A phenylalanine sits on a target helix, between a pair of methionines and an acidic loop. This is the site an antibody Fv is modelled against, on a FeS cluster biogenesis domain-containing protein from Bdellovibrionota.

Target sequence: MSDSVIDRDRINTPQIQLEDEARNQLIMMWKFDPTLEDKVFRFSIDGKGCDGFDYACGFDVAHDEDFKVLVEGSENKFFAFDPFAARYMPFVQLDFKQDFQNNTEGFVVTNLAQTDFKGKFWRKDPTKELPLKGQQ

Starting antibody: VH: QVQLVQSGAEVKKPGASVKVSCKASGYESTEQLIHWVRQAPGQRPEWMGWIFLNFGMKKYSQKFQDRVNLTRDTSASTVFMELINLRFEDTAIYYCIRFTEDEPWGQGTLVTVSS VL: EIVLTQSPLSLPVTLGQPASISCRSSQDLQTSSGKNLFNWFQQRPGQSPRRLIYKASNRDSGVPDRFSGSGSGTDFTLRISRVEAEDIGVYYCMQLREKPYTFGQGTRLEIK

Modelled complex:
């Protein structure tokens, strides 16, 4: 594998629209689960479908290359994106929803820039490329 | 003050299931994180998982995740631990616990698995 | 998962004398903020366990001041300055740094 490295200097730190219920859930989990003391809340890209990327989120170990965003209402807790996720998730909404009919609940991630990465032709746009070190 | 009161002892056959209740009293039901720990005779305690009484969030130890189900009844201030496909090695005292306060463990529920 | 190893496993003591119990962790239990996610529990005969010490060195409410905890990272110690008859039982260390939470083997404290 070649040593292509993402150029973090050409990637903007993501912005997060944090809904109240998601914020409350995060604050409660960090308050009461001691194993999360050093954890960040990570946004990630799980894969790619016909309609663009599939997204995931969850508590995770911090990595040196992460882009970090302070969680509103905390003193020292962070959202994290690896450089790939930071490039392609510049505007993220995080909510917490309950589906009582299916008896499920959880965090819901929406990439508010999702339409910029739909279809096949967005890959040909140079402004949407993944910036790599050593590229001219 | 908070008290954790558990359901009574149970005797089960291998392959059966058991459901242990844990009622929290003396607190507002909000912000109650309840852990489940078991202790087999002569052995160290073993953490099984936790559940929030007032939220749907829960976590299981990987060892138990295929056999344990933690549930809650918020109106009764009660959590439940169900363990399925019981084996002889599941014979133990099962405790519910709040680790985040200076609270005693629940009194414990002895589950005996014998044929 | 993190393994906790207690020493000694059996501790006979004379009333009024000090006692010391060690616990070693297979992994560092200290967070980046310097907190040790490590507790001590006492289990008297026929009773459920009771937390004595949290975050390595903080006594729980109602725990006599003859109990103290020290240590950091991977090595922790519980001390009883003067053993009383009510201290008989098994003492467990516990880590909360990583799930699953795990306990030490226990140290059985008995009066000689």
């Amino acid at each position: 594998m070649s040593d292509s490295v993402i150029d973090r200097d050409r990637i903007n730190t993501p912005q997060i629209q944090l809904e109240d219920e998601a914020r409350n859930q995060l604050i409660m989990m960090w308050k009461f689960d001691p194993t999360l003391e050093d954890k960040v809340f990570r946004f990630s890209i799980d894969g790619k479908g016909c309609d663009g990327f599939d997204y995931a989120c969850g508590f995770d170990v911090a990595h040196d290359e992460d882009f970090k965003v302070l969680v509103e209402g905390s003193e020292n807790k962070f959202f994290a994106f690896d450089p790939f996720a930071a490039r392609y998730m510049p505007f993220v909404q995080l909510d917490f929803k309950q589906d009582f009919q299916n008896n499920t609940e959880g965090f819901v991630v929406t990439n508010l820039a999702q339409t910029d990465f739909k279809g096949k032709f967005w890959r040909k746009d140079p402004t949407k490329e993944l910036p790599l070190k050593g590229q001219q | 003050q908070v008290q954790l009161v558990q359901s009574g002892a149970e005797v089960k056959k291998p392959g059966a299931s058991v459901k242990v209740s844990c009622k929290a009293s003396g607190y507002e039901s909000t912000e109650q994180l309840i852990h489940w720990v078991r202790q087999a005779p002569g052995q160290r305690p073993e953490w099984m998982g936790w559940i929030f009484l007032n939220f749907g969030m829960k976590k299981y130890s990987q060892k138990f995740q295929d056999r344990v189900n933690l549930t809650r009844d918020t109106s009764a201030s009660t959590v439940f631990m169900e363990l399925i496909n019981l084996r002889f090695e599941d014979t133990a005292i099962y405790y519910c616990i709040r680790f985040t306060e200076d609270e005693p463990w629940g009194q414990g529920t002895l589950v005996t698995v014998s044929s | 998962e993190i393994v906790l190893t207690q020493s000694p496993l059996s501790l006979p003591v004379t009333l009024g004398q000090p006692a010391s119990i060690s616990c070693r962790s297979s992994q560092d239990l200290q967070t980046s903020s310097g907190k040790n996610l490590f507790n001590w529990f006492q289990q008297r005969p026929g009773q459920s366990p009771r937390r004595l010490i949290y975050k390595a060195s903080n006594r729980d409410s109602g725990v006599p001041d003859r109990f103290s905890g020290s240590g950091s990272g991977t090595d922790f110690t519980l001390r009883i300055s003067r053993v009383e008859a009510e201290d008989i039982g098994v003492y467990y260390c516990m880590q909360l740094r990583e799930k699953p939470y795990t306990f030490g083997q226990g140290t059985r404290l008995e009066i000689k």

All structures here are predicted, and the binding outcomes are computed from them rather than measured. Antibody residues are marked heavy or light and numbered sequentially along each chain.

At the start, the heavy chain covers target Met28, Met29 and Phe32, while the light chain meets the loop from target Asp33 to Asp38. Each variant is built on and compared with the best design so far, the incumbent.

## Heavy 58 and 99

Q: Neither heavy Lys58 nor heavy Phe99 touches the target steadily. What follows from changing Lys58 to Arg and Phe99 to Gln?

A: Predicted affinity is higher, and this variant becomes the incumbent. The arginine forms a salt bridge with target Glu105 and hydrogen-bonds to the backbone of target Asn103, while the glutamine bonds to the backbone of target Phe32. Either newly engaged position could explain the gain.

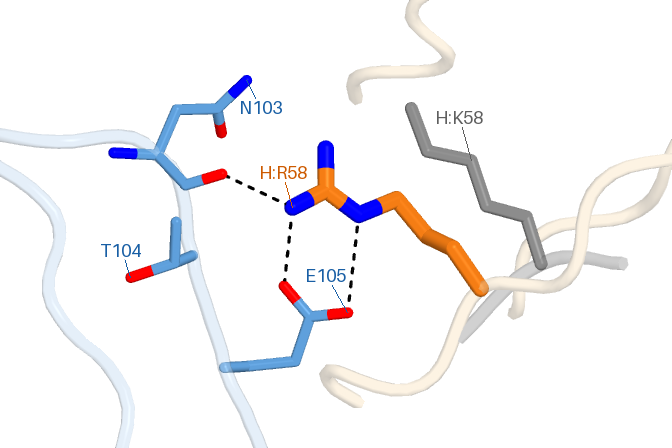
Heavy Lys58 to Arg beside target Asn103, Thr104 and Glu105, with the old side chain gray, the new one orange and target residues blue. Throughout, dashed lines are the polar contacts of just the one model drawn; the text follows the consensus of the predictions, so the two can differ.

## Heavy 33 and light 97

Q: Heavy Leu33 rests against target Phe32, and light Arg97 pairs with target Asp38. How do Leu33 to Asp and Arg97 to Ile fare?

A: They are predicted to be severely damaging and are dropped. No reliable pose emerges, so contacts cannot explain the result, though a carboxylate beside a phenyl ring is plausibly costly.

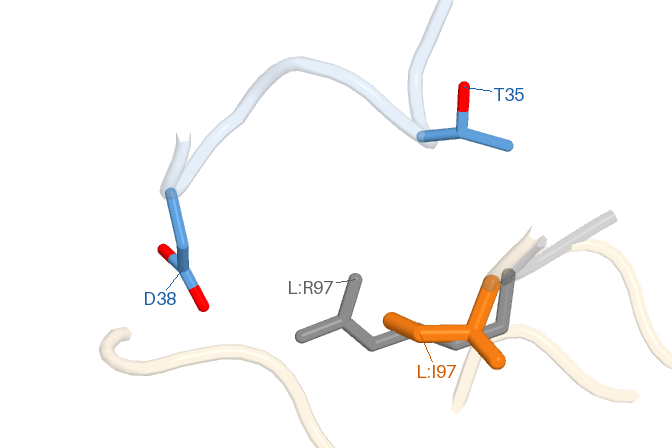
Light Arg97 to Ile near target Thr35 and Asp38.

## Heavy 52 and light 35

Q: Heavy Phe52 lies on target Met28 and Phe32, and light Lys35 pairs with target Glu37. What about Phe52 to Leu with Lys35 to Arg?

A: The calculation disfavors the pair. Both positions keep their partners, but heavy Arg58 loses its bond to the target Asn103 backbone. Leucine may fill the space less well than a ring.

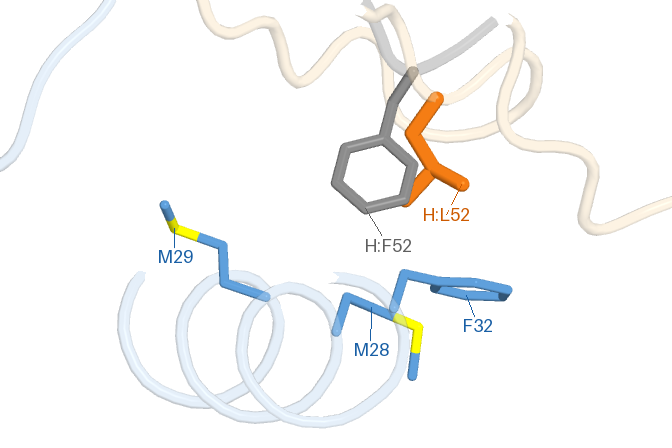
Heavy Phe52 to Leu beside target Met28, Met29 and Phe32.

## Light 97 and 101

Q: Light Arg97 pairs with target Asp38, and light Tyr101 leans on target Thr35. What comes of Arg97 to Tyr and Tyr101 to Ser?

A: Predicted affinity is far lower, so the incumbent stays. The antibody cannot be placed with confidence, leaving the cause unresolved.

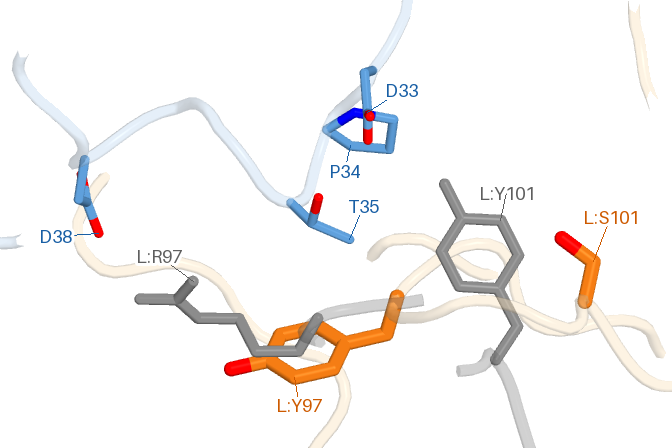
Light Arg97 to Tyr and Tyr101 to Ser, with target Asp33, Pro34, Thr35 and Asp38.

## Light 32 and 99

Q: Light Ser32 hydrogen-bonds to target Asp38, while light Lys99 pairs with target Asp33 and bonds to target Thr35. What do Ser32 to Phe and Lys99 to Ser do?

A: They are predicted to be tolerated, with no clear gain, and are not kept. The phenylalanine lies against target Asp38 and retains the backbone bond. Heavy Lys59 takes over the links to target Asp33 and Thr35, probably offsetting the lost lysine.

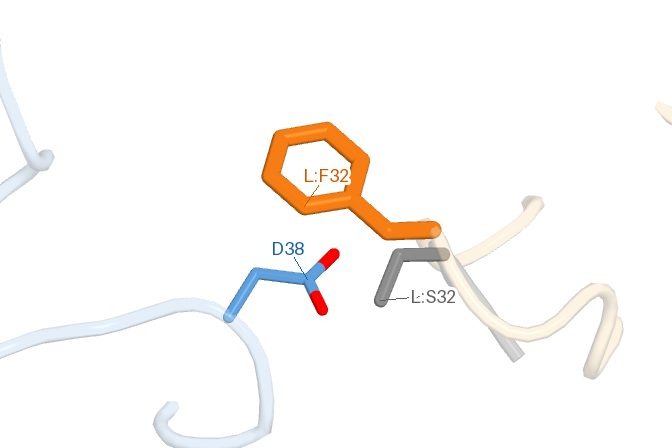
Light Ser32 to Phe beside target Asp38.

## Heavy 56 and light 101

Q: Heavy Gly56 grazes target Gln25, Gln98 and Glu105, and light Tyr101 contacts target Thr35. How does Gly56 to Pro with Tyr101 to Leu compare?

A: This variant is predicted to boost binding and becomes the incumbent. The proline sits against target Gln98 and makes a backbone hydrogen bond to target Gln25, while heavy Phe55 gains contact with target Asn24. The leucine only brushes target Thr35. A better-seated heavy loop is a likely reason, although neither substitution is tested alone.

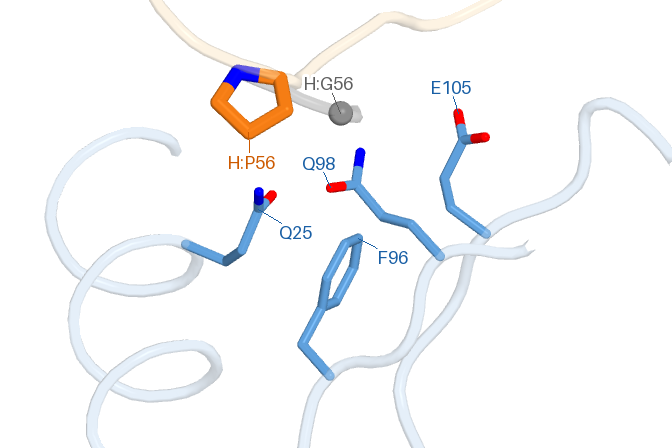
Heavy Gly56 to Pro among target Gln25, Phe96, Gln98 and Glu105.

## Heavy 57 and light 32

Q: Heavy Met57 touches target Gln25, Met28 and Met29, and light Ser32 bonds to target Asp38. What happens with Met57 to Gly and Ser32 to Lys?

A: The calculation favors the pair, which is carried forward. The glycine backbone bonds to target Glu105, and the lysine lies along target Asp38, keeping the backbone bond. Heavy Trp50 gains packing with target Met29 and a hydrogen bond to target Asp33, and heavy Pro56 reaches target Phe96. Removing the methionine may let its neighbors settle closer.

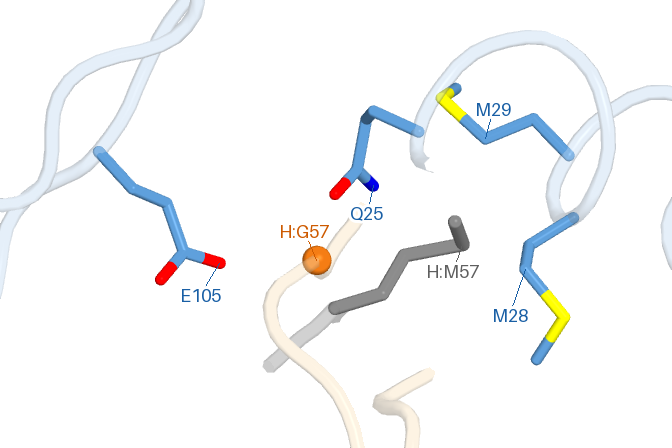
Heavy Met57 to Gly with target Gln25, Met28, Met29 and Glu105.

## Heavy 50 and light 96

Q: Heavy Trp50 engages target Met29 and Asp33, and light Leu96 rests on target Pro34. What is the effect of Trp50 to Lys and Leu96 to Asn?

A: They are predicted to diminish binding sharply. The lysine forms a salt bridge with target Asp33 but leaves target Met29, while the asparagine still meets target Pro34. A charge pair apparently cannot repay the lost nonpolar surface.

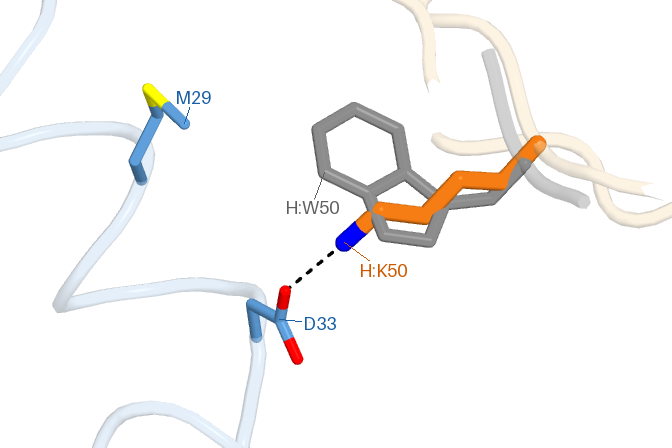
Heavy Trp50 to Lys beside target Met29 and Asp33.

## Light 96 and 101

Q: Light Leu96 contacts target Pro34, and light Leu101 skims target Thr35. What about Leu96 to Val with Leu101 to Lys?

A: Predicted affinity is much lower. The valine keeps target Pro34 and adds a backbone bond to target Thr35, which the lysine also contacts, but heavy Trp50 loses its packing against target Asp33. These contacts hardly explain so large a drop; partly burying the lysine's charge might.

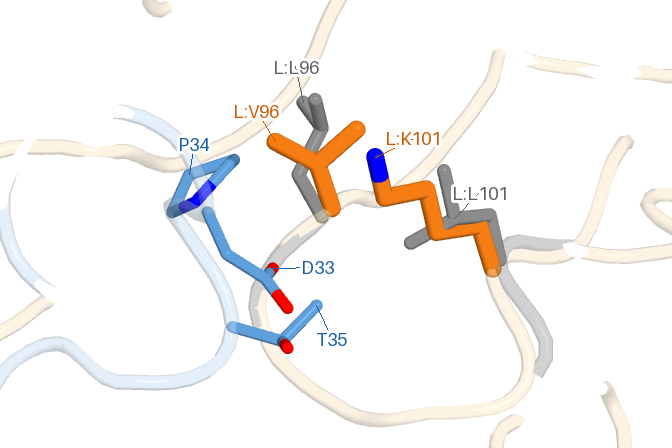
Light Leu96 to Val and Leu101 to Lys near target Asp33, Pro34 and Thr35.

## Heavy 99 and light 33

Q: Heavy Gln99 bonds to the target Phe32 backbone, and light Ser33 just reaches target Glu37. How do Gln99 to Ile and Ser33 to Gln fare?

A: Together they are predicted to be damaging. The isoleucine finds no steady partner, and the new glutamine stays peripheral. Heavy Trp50 lets go of target Asp33, and light Leu37 of target Pro34. Like the original phenylalanine, isoleucine cannot form a side-chain hydrogen bond, which probably matters here.

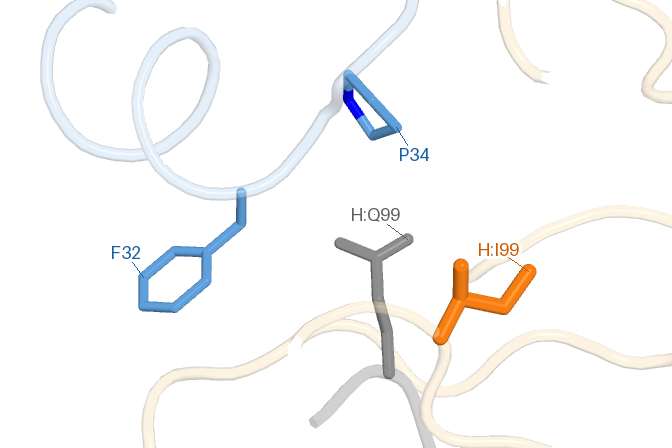
Heavy Gln99 to Ile near target Phe32 and Pro34.

## Heavy 52 and 58

Q: Heavy Phe52 covers target Met28 and Phe32, and heavy Arg58 holds target Asn103 and Glu105. What follows from Phe52 to Tyr and Arg58 to Lys?

A: The variant is strongly disfavored by the calculation. The tyrosine shifts to target Met29 and Asp33, hydrogen-bonding to the latter, and heavy Leu33 loses target Phe32. The lysine keeps both partners but lacks the salt bridge. The hydroxyl may pull the ring out of its hydrophobic seat, though either substitution could be responsible.

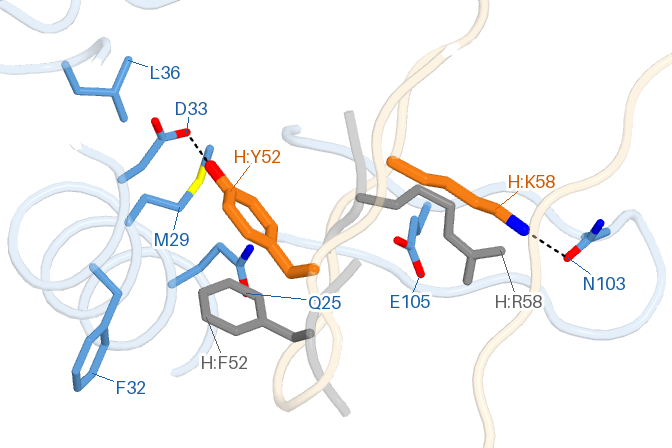
Heavy Phe52 to Tyr and Arg58 to Lys, with target residues including Met29, Phe32, Asp33 and Glu105.

## Heavy 56 and 57

Q: Heavy Pro56 meets target Gln25, Phe96 and Gln98, and heavy Gly57 bonds to target Glu105. What do Pro56 to Lys and Gly57 to Ala bring?

A: Predicted affinity is lower. The lysine adds a salt bridge to target Glu21, and the alanine reaches target Gln25, Met29 and Phe96. However, target Glu105 loses its links to heavy 57 and heavy Arg72, and heavy Phe55 leaves target Asn24 and Gln25. Loop shape seems to outweigh the added contacts.

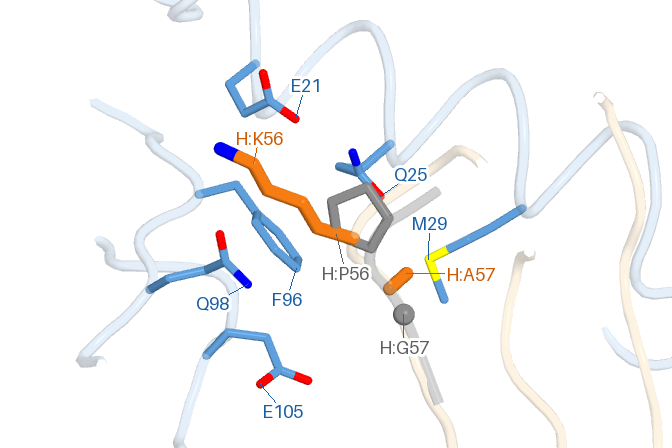
Heavy Pro56 to Lys and Gly57 to Ala, with target residues including Glu21, Gln25, Phe96 and Glu105.

## Heavy 52 and light 31

Q: Heavy Phe52 sits on target Met28 and Phe32, and light Thr31 on target Glu37. How does Phe52 to Met with Thr31 to Ser compare?

A: The pair is predicted to diminish binding. The methionine keeps only target Phe32, the serine makes just glancing contact, and heavy Trp50 loses target Met29. A flexible chain likely supports this cluster less well than a flat ring.

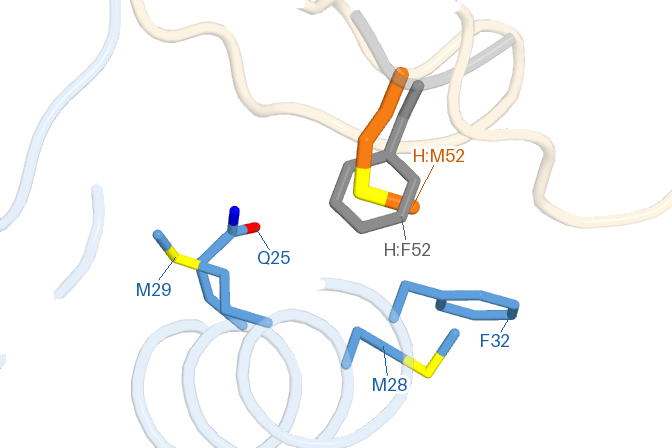
Heavy Phe52 to Met beside target Gln25, Met28, Met29 and Phe32.

## Light 31 and 97

Q: Light Thr31 touches target Glu37, while light Arg97 pairs with target Asp38 but lies near the like-charged target Lys39. What comes of Thr31 to Ala and Arg97 to Asp?

A: The calculation heavily disfavors them. Both positions largely disengage, and light Lys32 loses target Asp38. The acidic loop may repel the added carboxylate.

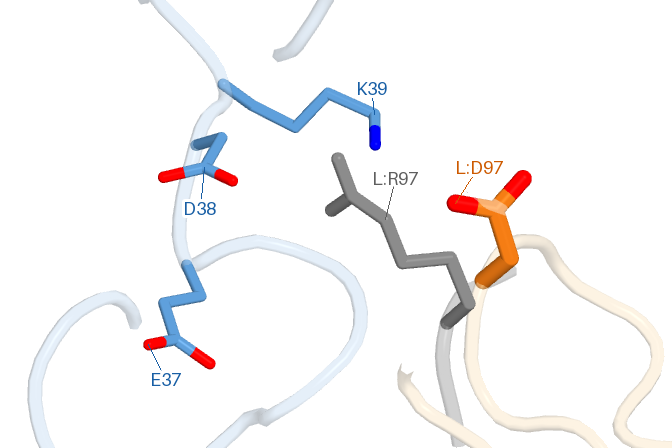
Light Arg97 to Asp near target Glu37, Asp38 and Lys39.

## Heavy 52 and light 97

Q: With heavy Phe52 on target Met28 and Phe32, and light Arg97 paired with target Asp38, what do Phe52 to Trp and Arg97 to Ala do?

A: Predicted affinity is about unchanged, and the incumbent stays. The tryptophan spans target Met28, Met29 and Phe32, but the salt bridge disappears and heavy Trp50 loses target Met29 and Asp33. Gains and losses may cancel.

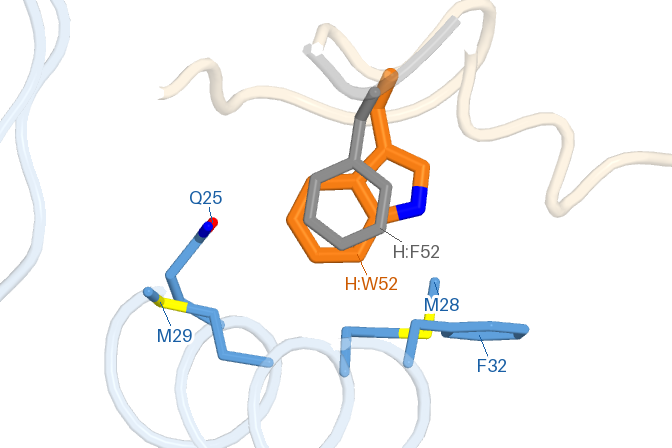
Heavy Phe52 to Trp beside target Gln25, Met28, Met29 and Phe32.

## The final design

The overall best carries heavy Gly56 to Pro, Met57 to Gly, Lys58 to Arg and Phe99 to Gln, with light Ser32 to Lys and Tyr101 to Leu. Its predicted affinity is far higher than that of the starting antibody, and its interface is modelled with confidence.

Final sequence: VH: QVQLVQSGAEVKKPGASVKVSCKASGYESTEQLIHWVRQAPGQRPEWMGWIFLNFPGRKYSQKFQDRVNLTRDTSASTVFMELINLRFEDTAIYYCIRQTEDEPWGQGTLVTVSS VL: EIVLTQSPLSLPVTLGQPASISCRSSQDLQTKSGKNLFNWFQQRPGQSPRRLIYKASNRDSGVPDRFSGSGSGTDFTLRISRVEAEDIGVYYCMQLREKPLTFGQGTRLEIK

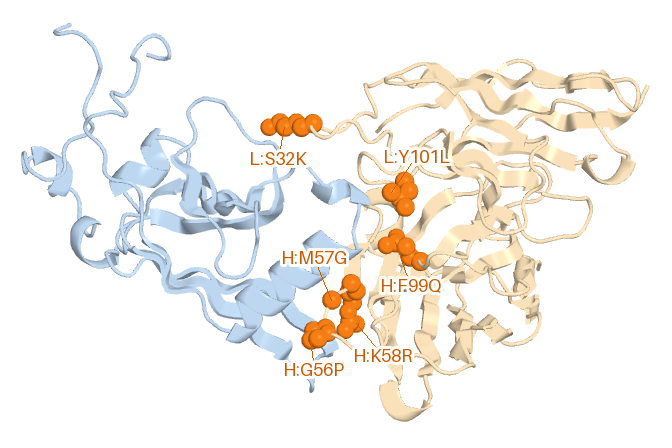
The final complex, with the target pale blue, the antibody pale orange and side chains that differ from the start as orange spheres.

## What this target wants

Because substitutions come in pairs, preferences at single positions are inferences. Over target Met28, Met29 and Phe32, the predictions favor a nonpolar cluster: heavy Leu33, heavy Trp50 and an aromatic ring without a hydroxyl at heavy 52. Beside it, they favor heavy Phe55, Pro56 and Gly57 to seat the loop, heavy Arg58 to pair with target Glu105, and heavy Gln99 to bond to the target Phe32 backbone.

Along the acidic loop, the favored design sets light Leu37 and Leu96 against target Pro34, and light Lys35, Arg97 and Lys99 against target Glu37, Asp38 and Asp33, respectively. The last two salt bridges appear dispensable when other contacts compensate.

The predictions argue against charges in the nonpolar cluster, Leu, Met or Tyr at heavy 52, an acid at light 97, Ser or Lys at light 101, and trading the heavy proline–glycine pair for extra side-chain contacts.